Side-chain swaps in a minibinder against a Eubacterium ramulus phage protein

The target is a phage protein from Eubacterium ramulus, possibly a single domain of it.

Target sequence: MQYELVYNNLGYSLPKYTAKISKEMEEIDKQNASMSVSQDRKYKTMYDFVRKTVGSEAAMEIFETDNFDEVDLNAITISYLGIRAGYDRPLLQAKRAANSIAIDENDKTVQTIMKILEKPEELNKLIQTVDKMPKNSQSMMGRFGA

Starting minibinder: PSLEEQLESLIRRLDRSEDAEEMLDILFEIYRVIERIEEELPPSEAYRIFAKYRDDIQRGIPRFFAVLASQ

A model of the two together, with the target as the first chain:
């Protein structure tokens, strides 16, 4: 079974979908939903998982840096979700080929991720556009101290 | 409604939603309204609106990913 992360219209090979990987992703998903875990910890965990899973060469292409403090946080999140969808895509495609109408909650999650990955430029454009939006000059000055 | 009112309404809907698919559709609608603001309004008015709502839109993006991941 071939598994692939699609990111910015480029495909990156994924390892076999083992129980170990599935369990790691379940724990990451639990951590991401936790109110008691810092955002920095959530991003770091996803970042480390993506790098380990796709390999350092692919991670350098995706993140454009090997320094976590410089990495685009949205690239971390999108690539992590892309791996989740890459492991689920063959099953969803098989259900569609068999005209299955049994849609469960995981299938809805995969379909939402597939919408993102089908038009990754739209979500990326929104994220980049919002990031470039003007801030109040007073707000930008205050951010120097943070 | 004005483009600014449309944007504000979409942001309110995004903040209230707990369905990842709905939130994604709203985010795409927000992007389309942003494009129309850039195309149809004077640059100074677009700048004012974007400065006013930037943080509200930005907040919605990581919240969407958190909702998506929690399913």
């Amino acid at each position: 079974m071939q598994y692939e992360l699609v990111y910015n219209n480029l495909g990156y090979s994924l390892p076999k979908y083992t129980a170990k990987i599935s369990k790691e992703m379940e724990e990451i998903d639990k951590q991401n939903a936790s109110m008691s875990v810092s955002q920095d910890r959530k991003y770091k965990t996803m970042y480390d998982f993506v790098r380990k899973t796709v390999g350092s060469e692919a991670a350098m292409e995706i993140f454009e840096t090997d320094n976590f403090d410089e990495v685009d946080l949205n690239a971390i999140t999108i690539s992590y979700l892309g791996i989740r969808a890459g492991y689920d895509r063959p099953l969803l495609q098989a259900k569609r080929a068999a005209n299955s109408i049994a849609i469960d909650e995981n299938d809805k999650t995969v379909q939402t991720i597939m919408k993102i990955l089908e038009k990754p430029e739209e979500l990326n454009k929104l994220i980049q556009t919002v990031d470039k939006m003007p801030k109040n000059s007073q707000s930008m000055m205050g951010r120097f101290g943070a | 409604p004005s483009l600014e009112e449309q944007l504000e309404s979409l942001i309110r809907r995004l903040d209230r939603s707990e369905d990842a698919e709905e939130m994604l559709d709203i985010l795409f609608e927000i992007y389309r309204v942003i494009e129309r603001i850039e195309e149809e309004l004077p640059p100074s008015e677009a700048y004012r609106i974007f400065a006013k709502y930037r943080d509200d839109i930005q907040r919605g993006i990581p919240r969407f990913f958190a909702v998506l991941a929690s399913q």

All structures and binding outcomes described here are computational predictions, not measurements.

Phe50Val, in the binder's third helix, is predicted to diminish binding. Phe50 rests against the target's loop residues Met133 and Pro134, whereas the variant cannot be placed on the target with confidence. Valine is probably too short to cover this nonpolar patch, and the starting design remains the baseline.

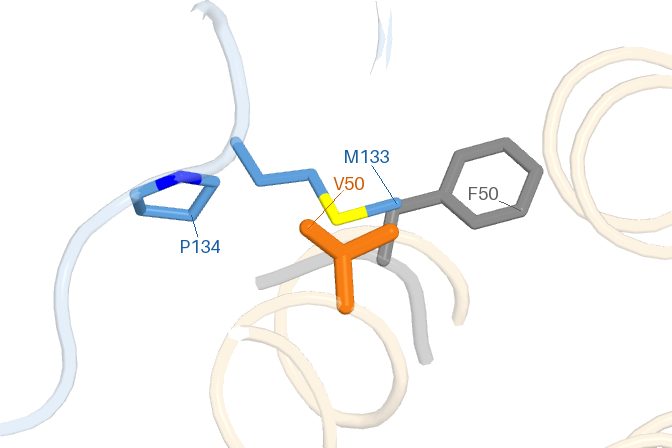
Phe50Val near target Met133 and Pro134, with the old side chain in gray, the new one in orange and target residues in blue. Only one of the repeated predictions is pictured each time, with dashes for its possible hydrogen bonds; only those that persist from model to model count as bonds in the text.

With Glu21Leu, in the second helix, computed binding goes down. Glu21 forms a salt bridge with target Lys115, which an uncharged leucine cannot reproduce. Losing that pairing may be why no reliable complex emerges, and the swap is dropped.

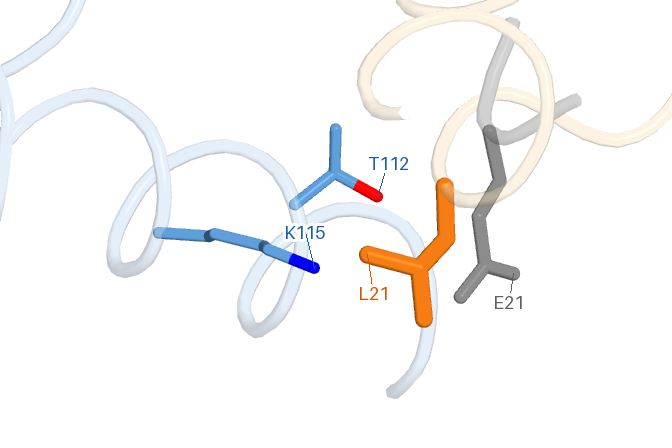
Glu21Leu near target Thr112 and Lys115.

The Phe65Met variant is predicted to bind more weakly and is set aside. In the third helix, Phe65 lies against target Thr77, Ile78 and Leu123. Methionine keeps the nonpolar character, yet its binding arrangement is uncertain, suggesting that the flat, rigid ring matters.

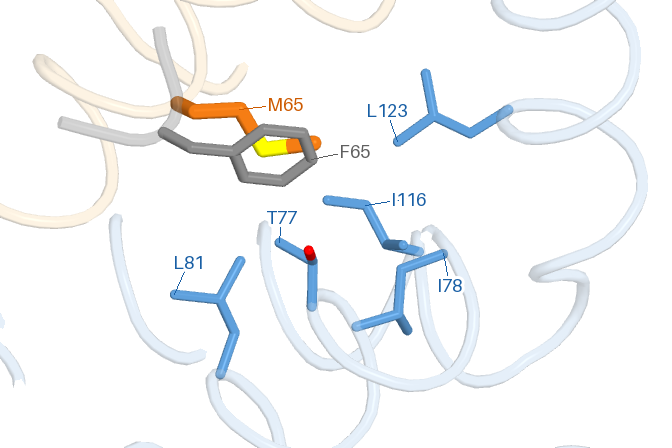
Phe65Met near target Thr77, Ile78, Leu81, Ile116 and Leu123.

Together, Phe64Ile and Phe65Ser are expected to reduce affinity. The neighboring rings cover target Thr112 and Ile116 (from Phe64) and Thr77, Ile78 and Leu123 (from Phe65), and the variant has no dependable placement. A small, polar serine seems a poor substitute on that surface, but the two effects cannot be separated. The baseline stands.

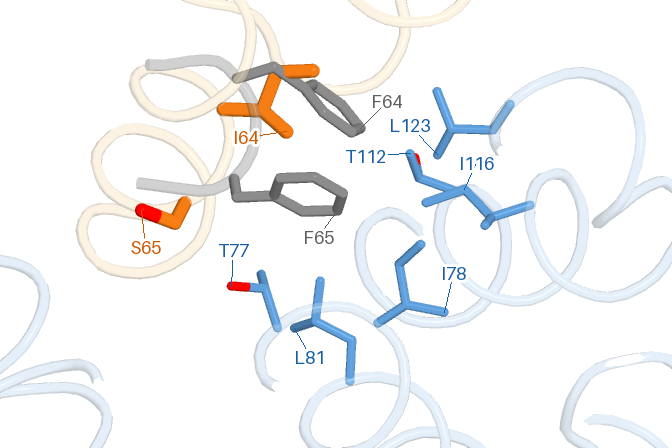
Phe65Ser and Phe64Ile laid onto the earlier design's pose, near target Thr77, Ile78, Leu81, Thr112, Ile116 and Leu123.

Computed binding also goes down with Glu21Ala and Phe28Val, both in the second helix. Alanine gives up the charge that pairs with target Lys115, and valine shortens a side chain that meets target Glu122 and Leu123. Either loss could account for the poorly defined complex, and neither swap is kept.

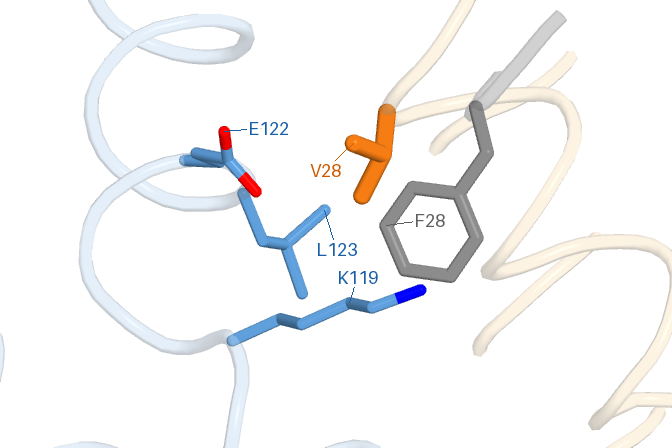
Phe28Val near target Lys119, Glu122 and Leu123.

Ile57Leu and Pro62Ala, in the third helix, are predicted to boost binding. Leu57 keeps isoleucine's contacts with target Val130 and Met133, while Ala62 meets target Ala33 where proline had no steady partner. Binder Ile61 gains target Leu126 and Val130, binder Gln58 shifts from target Val130 to Met35, and binder Phe65 leaves target Thr77. Replacing proline restores a backbone hydrogen-bond donor and may help the helix settle, although neither swap is tested alone. This variant becomes the baseline.

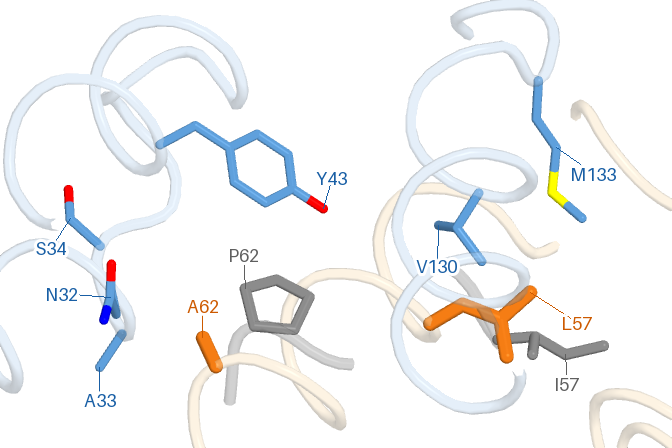
Ile57Leu and Pro62Ala near target Asn32, Ala33, Ser34, Tyr43, Val130 and Met133.

Leu57Asp with Gln71Glu is expected to reduce affinity sharply. Leu57 sits on target Val130 and Met133, while the terminal Gln71 only grazes target Glu105, Asn106 and Thr109. The variant yields no convincing complex and is discarded. Placing a charge against nonpolar side chains is the likelier cause, though the added acid near target Glu105 could contribute.

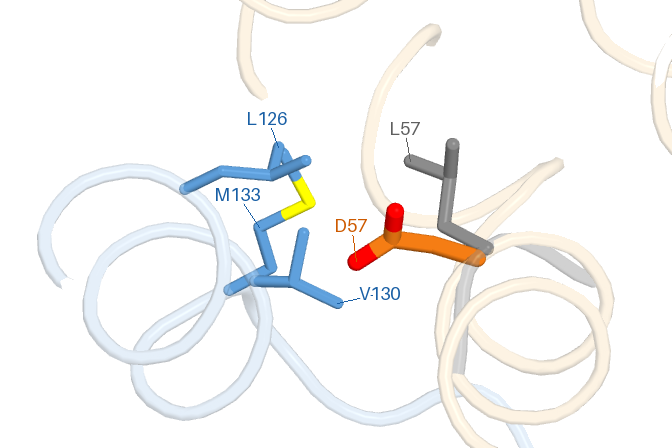
Leu57Asp laid onto the earlier design's pose, near target Leu126, Val130 and Met133.

Glu8Tyr, in the first helix, leaves computed binding essentially unchanged. Neither residue holds a steady contact with the target, so the ring apparently has nothing to grip. Binder Gln58 loses touch with target Met35 at no evident cost, and the baseline is retained.

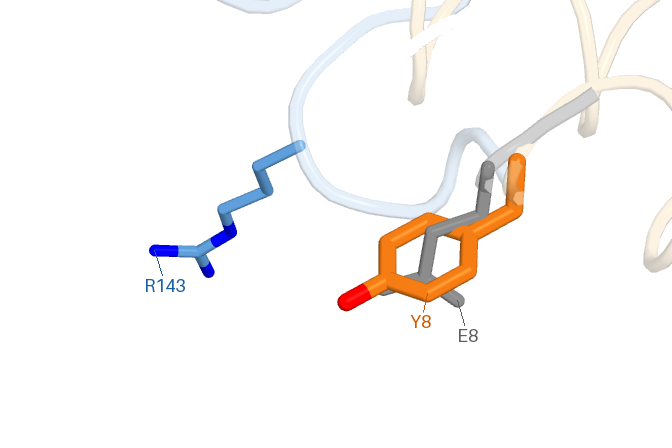
Glu8Tyr near target Arg143.

The Arg59Ala variant is predicted to bind about as tightly as the baseline. At this third-helix position, alanine touches target Met35 just as arginine does, so the long chain and its charge appear dispensable. The swap is not carried forward.

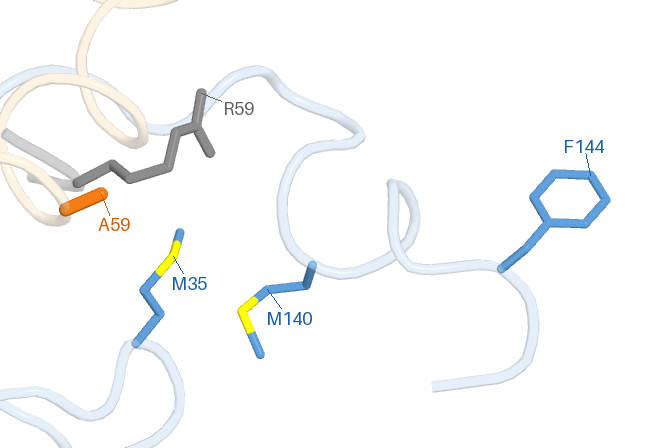
Arg59Ala near target Met35, Met140 and Phe144.

When Arg59Ala is combined with Phe65Tyr, computed binding goes down steeply. In the baseline, Arg59 touches target Met35 and Phe65 touches target Ile127, but the variant's position is unresolved. Because Arg59Ala alone is neutral, tyrosine is the probable cause: its hydroxyl may crowd the site or lack a hydrogen-bond partner. Both swaps are dropped.

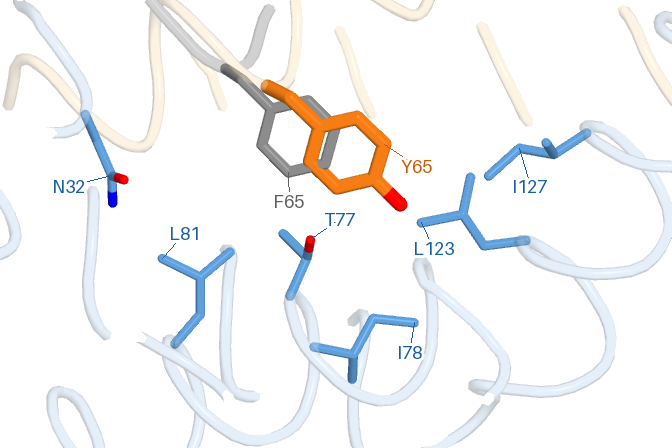
Phe65Tyr near target Asn32, Thr77, Ile78, Leu81, Leu123 and Ile127.

Ala62Phe is predicted to diminish binding greatly. Alanine's methyl group fits against target Ala33, and with phenylalanine no trustworthy arrangement is found. The gap between these helices probably has no room for a ring, so Ala62 stays.

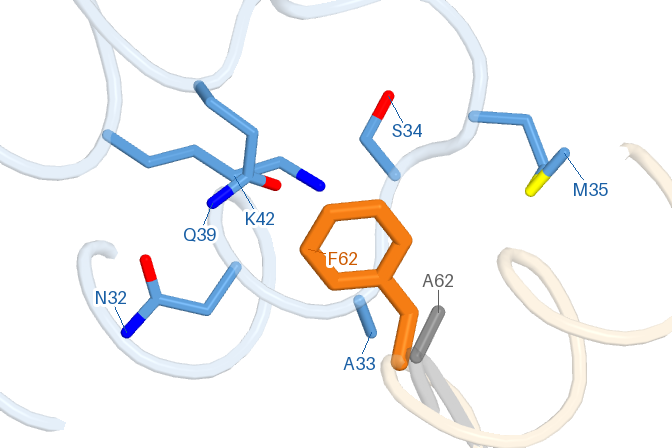
Ala62Phe laid onto the earlier design's pose, near target Asn32, Ala33, Ser34, Met35, Gln39 and Lys42.

A variant carrying Glu8Gly and Glu38Asn is predicted to bind more weakly. Position 8 has no steady partner before or after, and position 38, in the second helix, loses only a glancing contact with target Thr129. The contacts do little to explain the result. Glycine and asparagine both favor helices less than glutamate does and may loosen the fold. The baseline is unchanged.

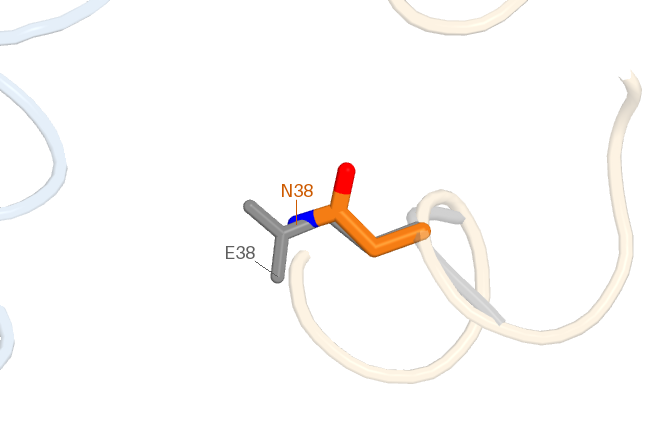
Glu38Asn with the old binder laid onto the new pose, and no target residue close enough to be drawn.

Leu24Asn and Leu68Ile together are expected to reduce affinity. Leu24, in the second helix, presses on target Lys115 and Ile116, whereas asparagine merely brushes these and Thr112. In the third helix, Leu68 rests on target Thr112, but isoleucine only skims target Arg84 and Thr109. Binder Glu21 gains a backbone hydrogen bond with target Thr112, and binder Ile61 loses target Leu126. Looser nonpolar packing at either swapped site could explain the decline, and the pair is not adopted.

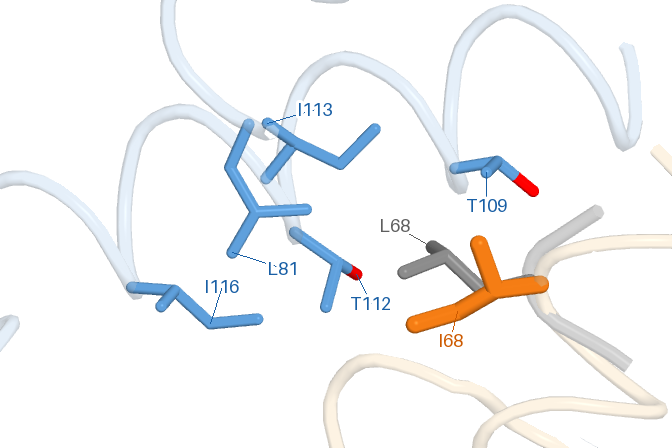
Leu68Ile near target Leu81, Thr109, Thr112, Ile113 and Ile116.

With Ile61Thr, computed binding goes down markedly. From the third helix, Ile61 reaches a hydrophobic cluster formed by target Leu126, Ile127 and Val130. Threonine is similarly branched but smaller and polar, which plausibly explains why the variant cannot be docked with any certainty. Isoleucine is kept.

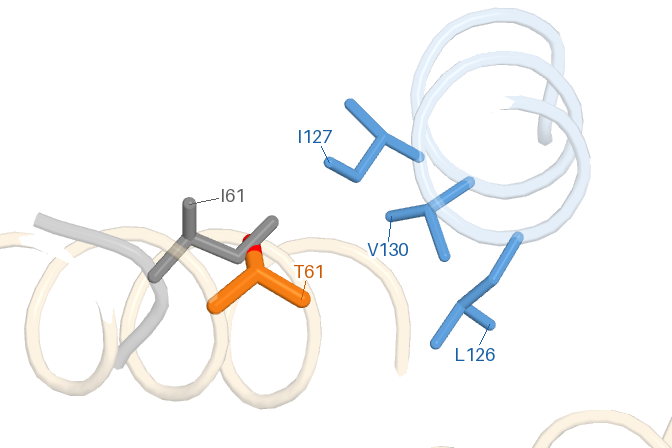
Ile61Thr near target Leu126, Ile127 and Val130.

Asp56Gly makes little difference to computed binding. This third-helix position has no lasting target contact with either residue, which may explain its tolerance, and the only loss is between binder Gln58 and target Met35. The baseline stays as it is.

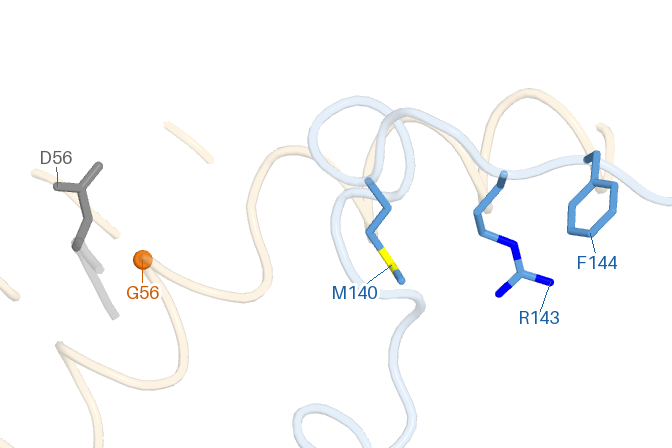
Asp56Gly near target Met140, Arg143 and Phe144.

Tyr31Leu, in the second helix, is expected to enhance affinity. Leucine preserves tyrosine's contacts with target Lys125 and Leu126 and adds target Glu122. Binder Glu35 now forms a salt bridge with target Lys125, and binder Glu21 packs against target Lys115. The smaller side chain may let the helices nest better and leave Lys125 free to pair. The swap enters the baseline.

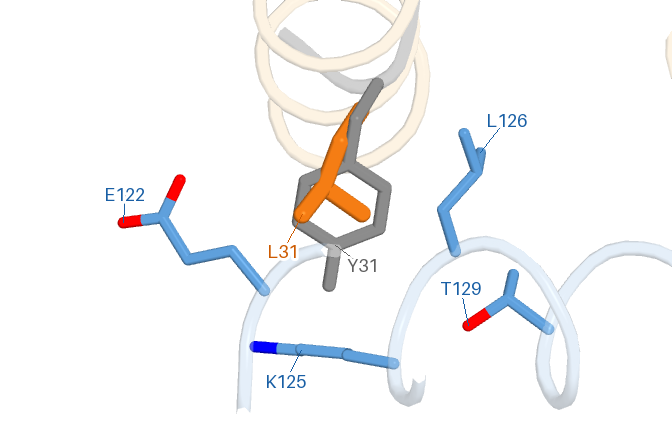
Tyr31Leu near target Glu122, Lys125, Leu126 and Thr129.

The variant with Asp55Tyr and Phe64Ile, both in the third helix, is predicted to bind much more tightly. Asp55 has no steady partner, but tyrosine lies against target Met35, a favorable pairing of aromatic ring and sulfur-bearing side chain. Ile64 only grazes target Ile116, where phenylalanine covered both Thr112 and Ile116. Binder Ala69 gains target Lys30, while the Glu21 salt bridge to target Lys115, the Leu31 contact with target Glu122 and the Gln71 backbone hydrogen bond with target Thr109 disappear.

The tyrosine may supply the gain, or the smaller isoleucine may let the helix reseat; no variant isolates either. The result does suggest that serine was the liability in the earlier Phe64Ile and Phe65Ser pair, albeit on a different baseline. Both swaps are carried forward.

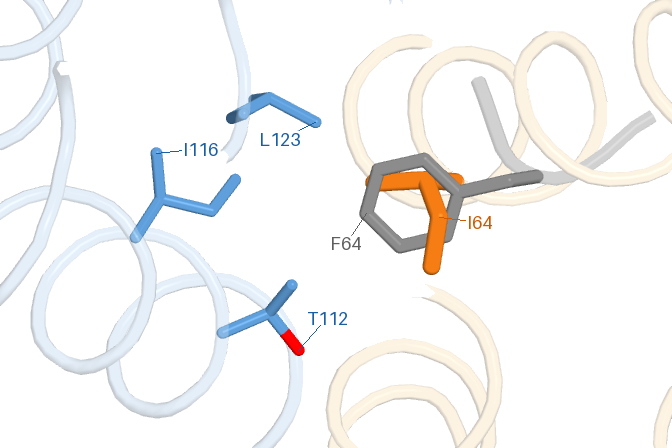
Phe64Ile near target Thr112, Ile116 and Leu123.

Arg59Met with Ala69Ile is predicted to diminish binding severely. Arg59 touches target Met35, and Ala69, late in the third helix, sits against target Asp29 and Lys30. No credible complex is obtained for the variant. Since position 59 tolerates alanine, crowding by the branched Ile69 is a reasonable suspicion, but methionine is not tested alone. The baseline is retained.

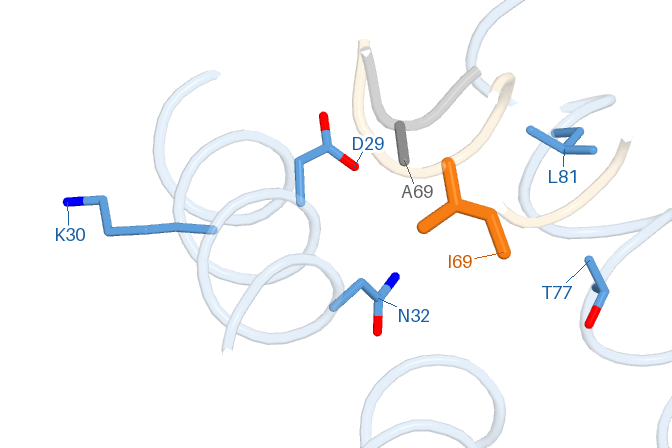
Ala69Ile near target Asp29, Lys30, Asn32, Thr77 and Leu81.

The best design overall carries Tyr31Leu, Asp55Tyr, Ile57Leu, Pro62Ala and Phe64Ile. It is predicted to bind far more tightly than the starting design, with a confidently modelled interface.

Final minibinder: PSLEEQLESLIRRLDRSEDAEEMLDILFEILRVIERIEEELPPSEAYRIFAKYRYDLQRGIARIFAVLASQ

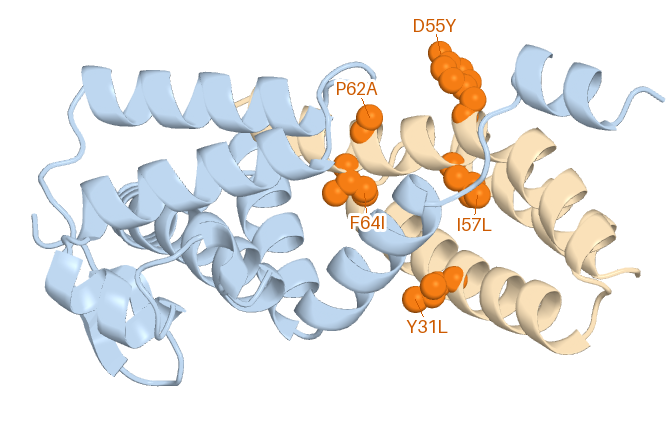
The whole final complex, with the target in pale blue, the binder in pale orange and side chains that differ from the start as orange spheres.

The predictions favor a binder whose second and third helices present well-fitted nonpolar side chains. In the third, they favor Phe50 on target Met133 and Pro134, Leu57 on target Val130 and Met133, Ile61 on target Leu126, Ile127 and Val130, and an unmodified phenylalanine at position 65, finally against target Asn32, Ala33 and Ile127. Tyr55 on target Met35 and isoleucine at position 64 are favored as a pair. Binder Arg54, never varied, hydrogen-bonds to the target backbone at Val130, Asp131 and Met133.

In the second helix, leucine is preferred to tyrosine at position 31, beside target Lys125 and Leu126. Binder Asp25 and Glu35 pair with target Lys115 and Lys125. Glu21 appears worth keeping, although its own salt bridge is absent from the final model. Binder Leu24, Phe28 and Leu68 also line the interface, but their support comes only from paired swaps.

The predictions argue against shrinking positions 50 and 61, replacing Phe65, or adding bulk at position 62, and more tentatively against a polar residue at 24, a charge at 57 or bulk at 69. Single swaps at positions 8, 56 and 59 leave computed binding about where it was.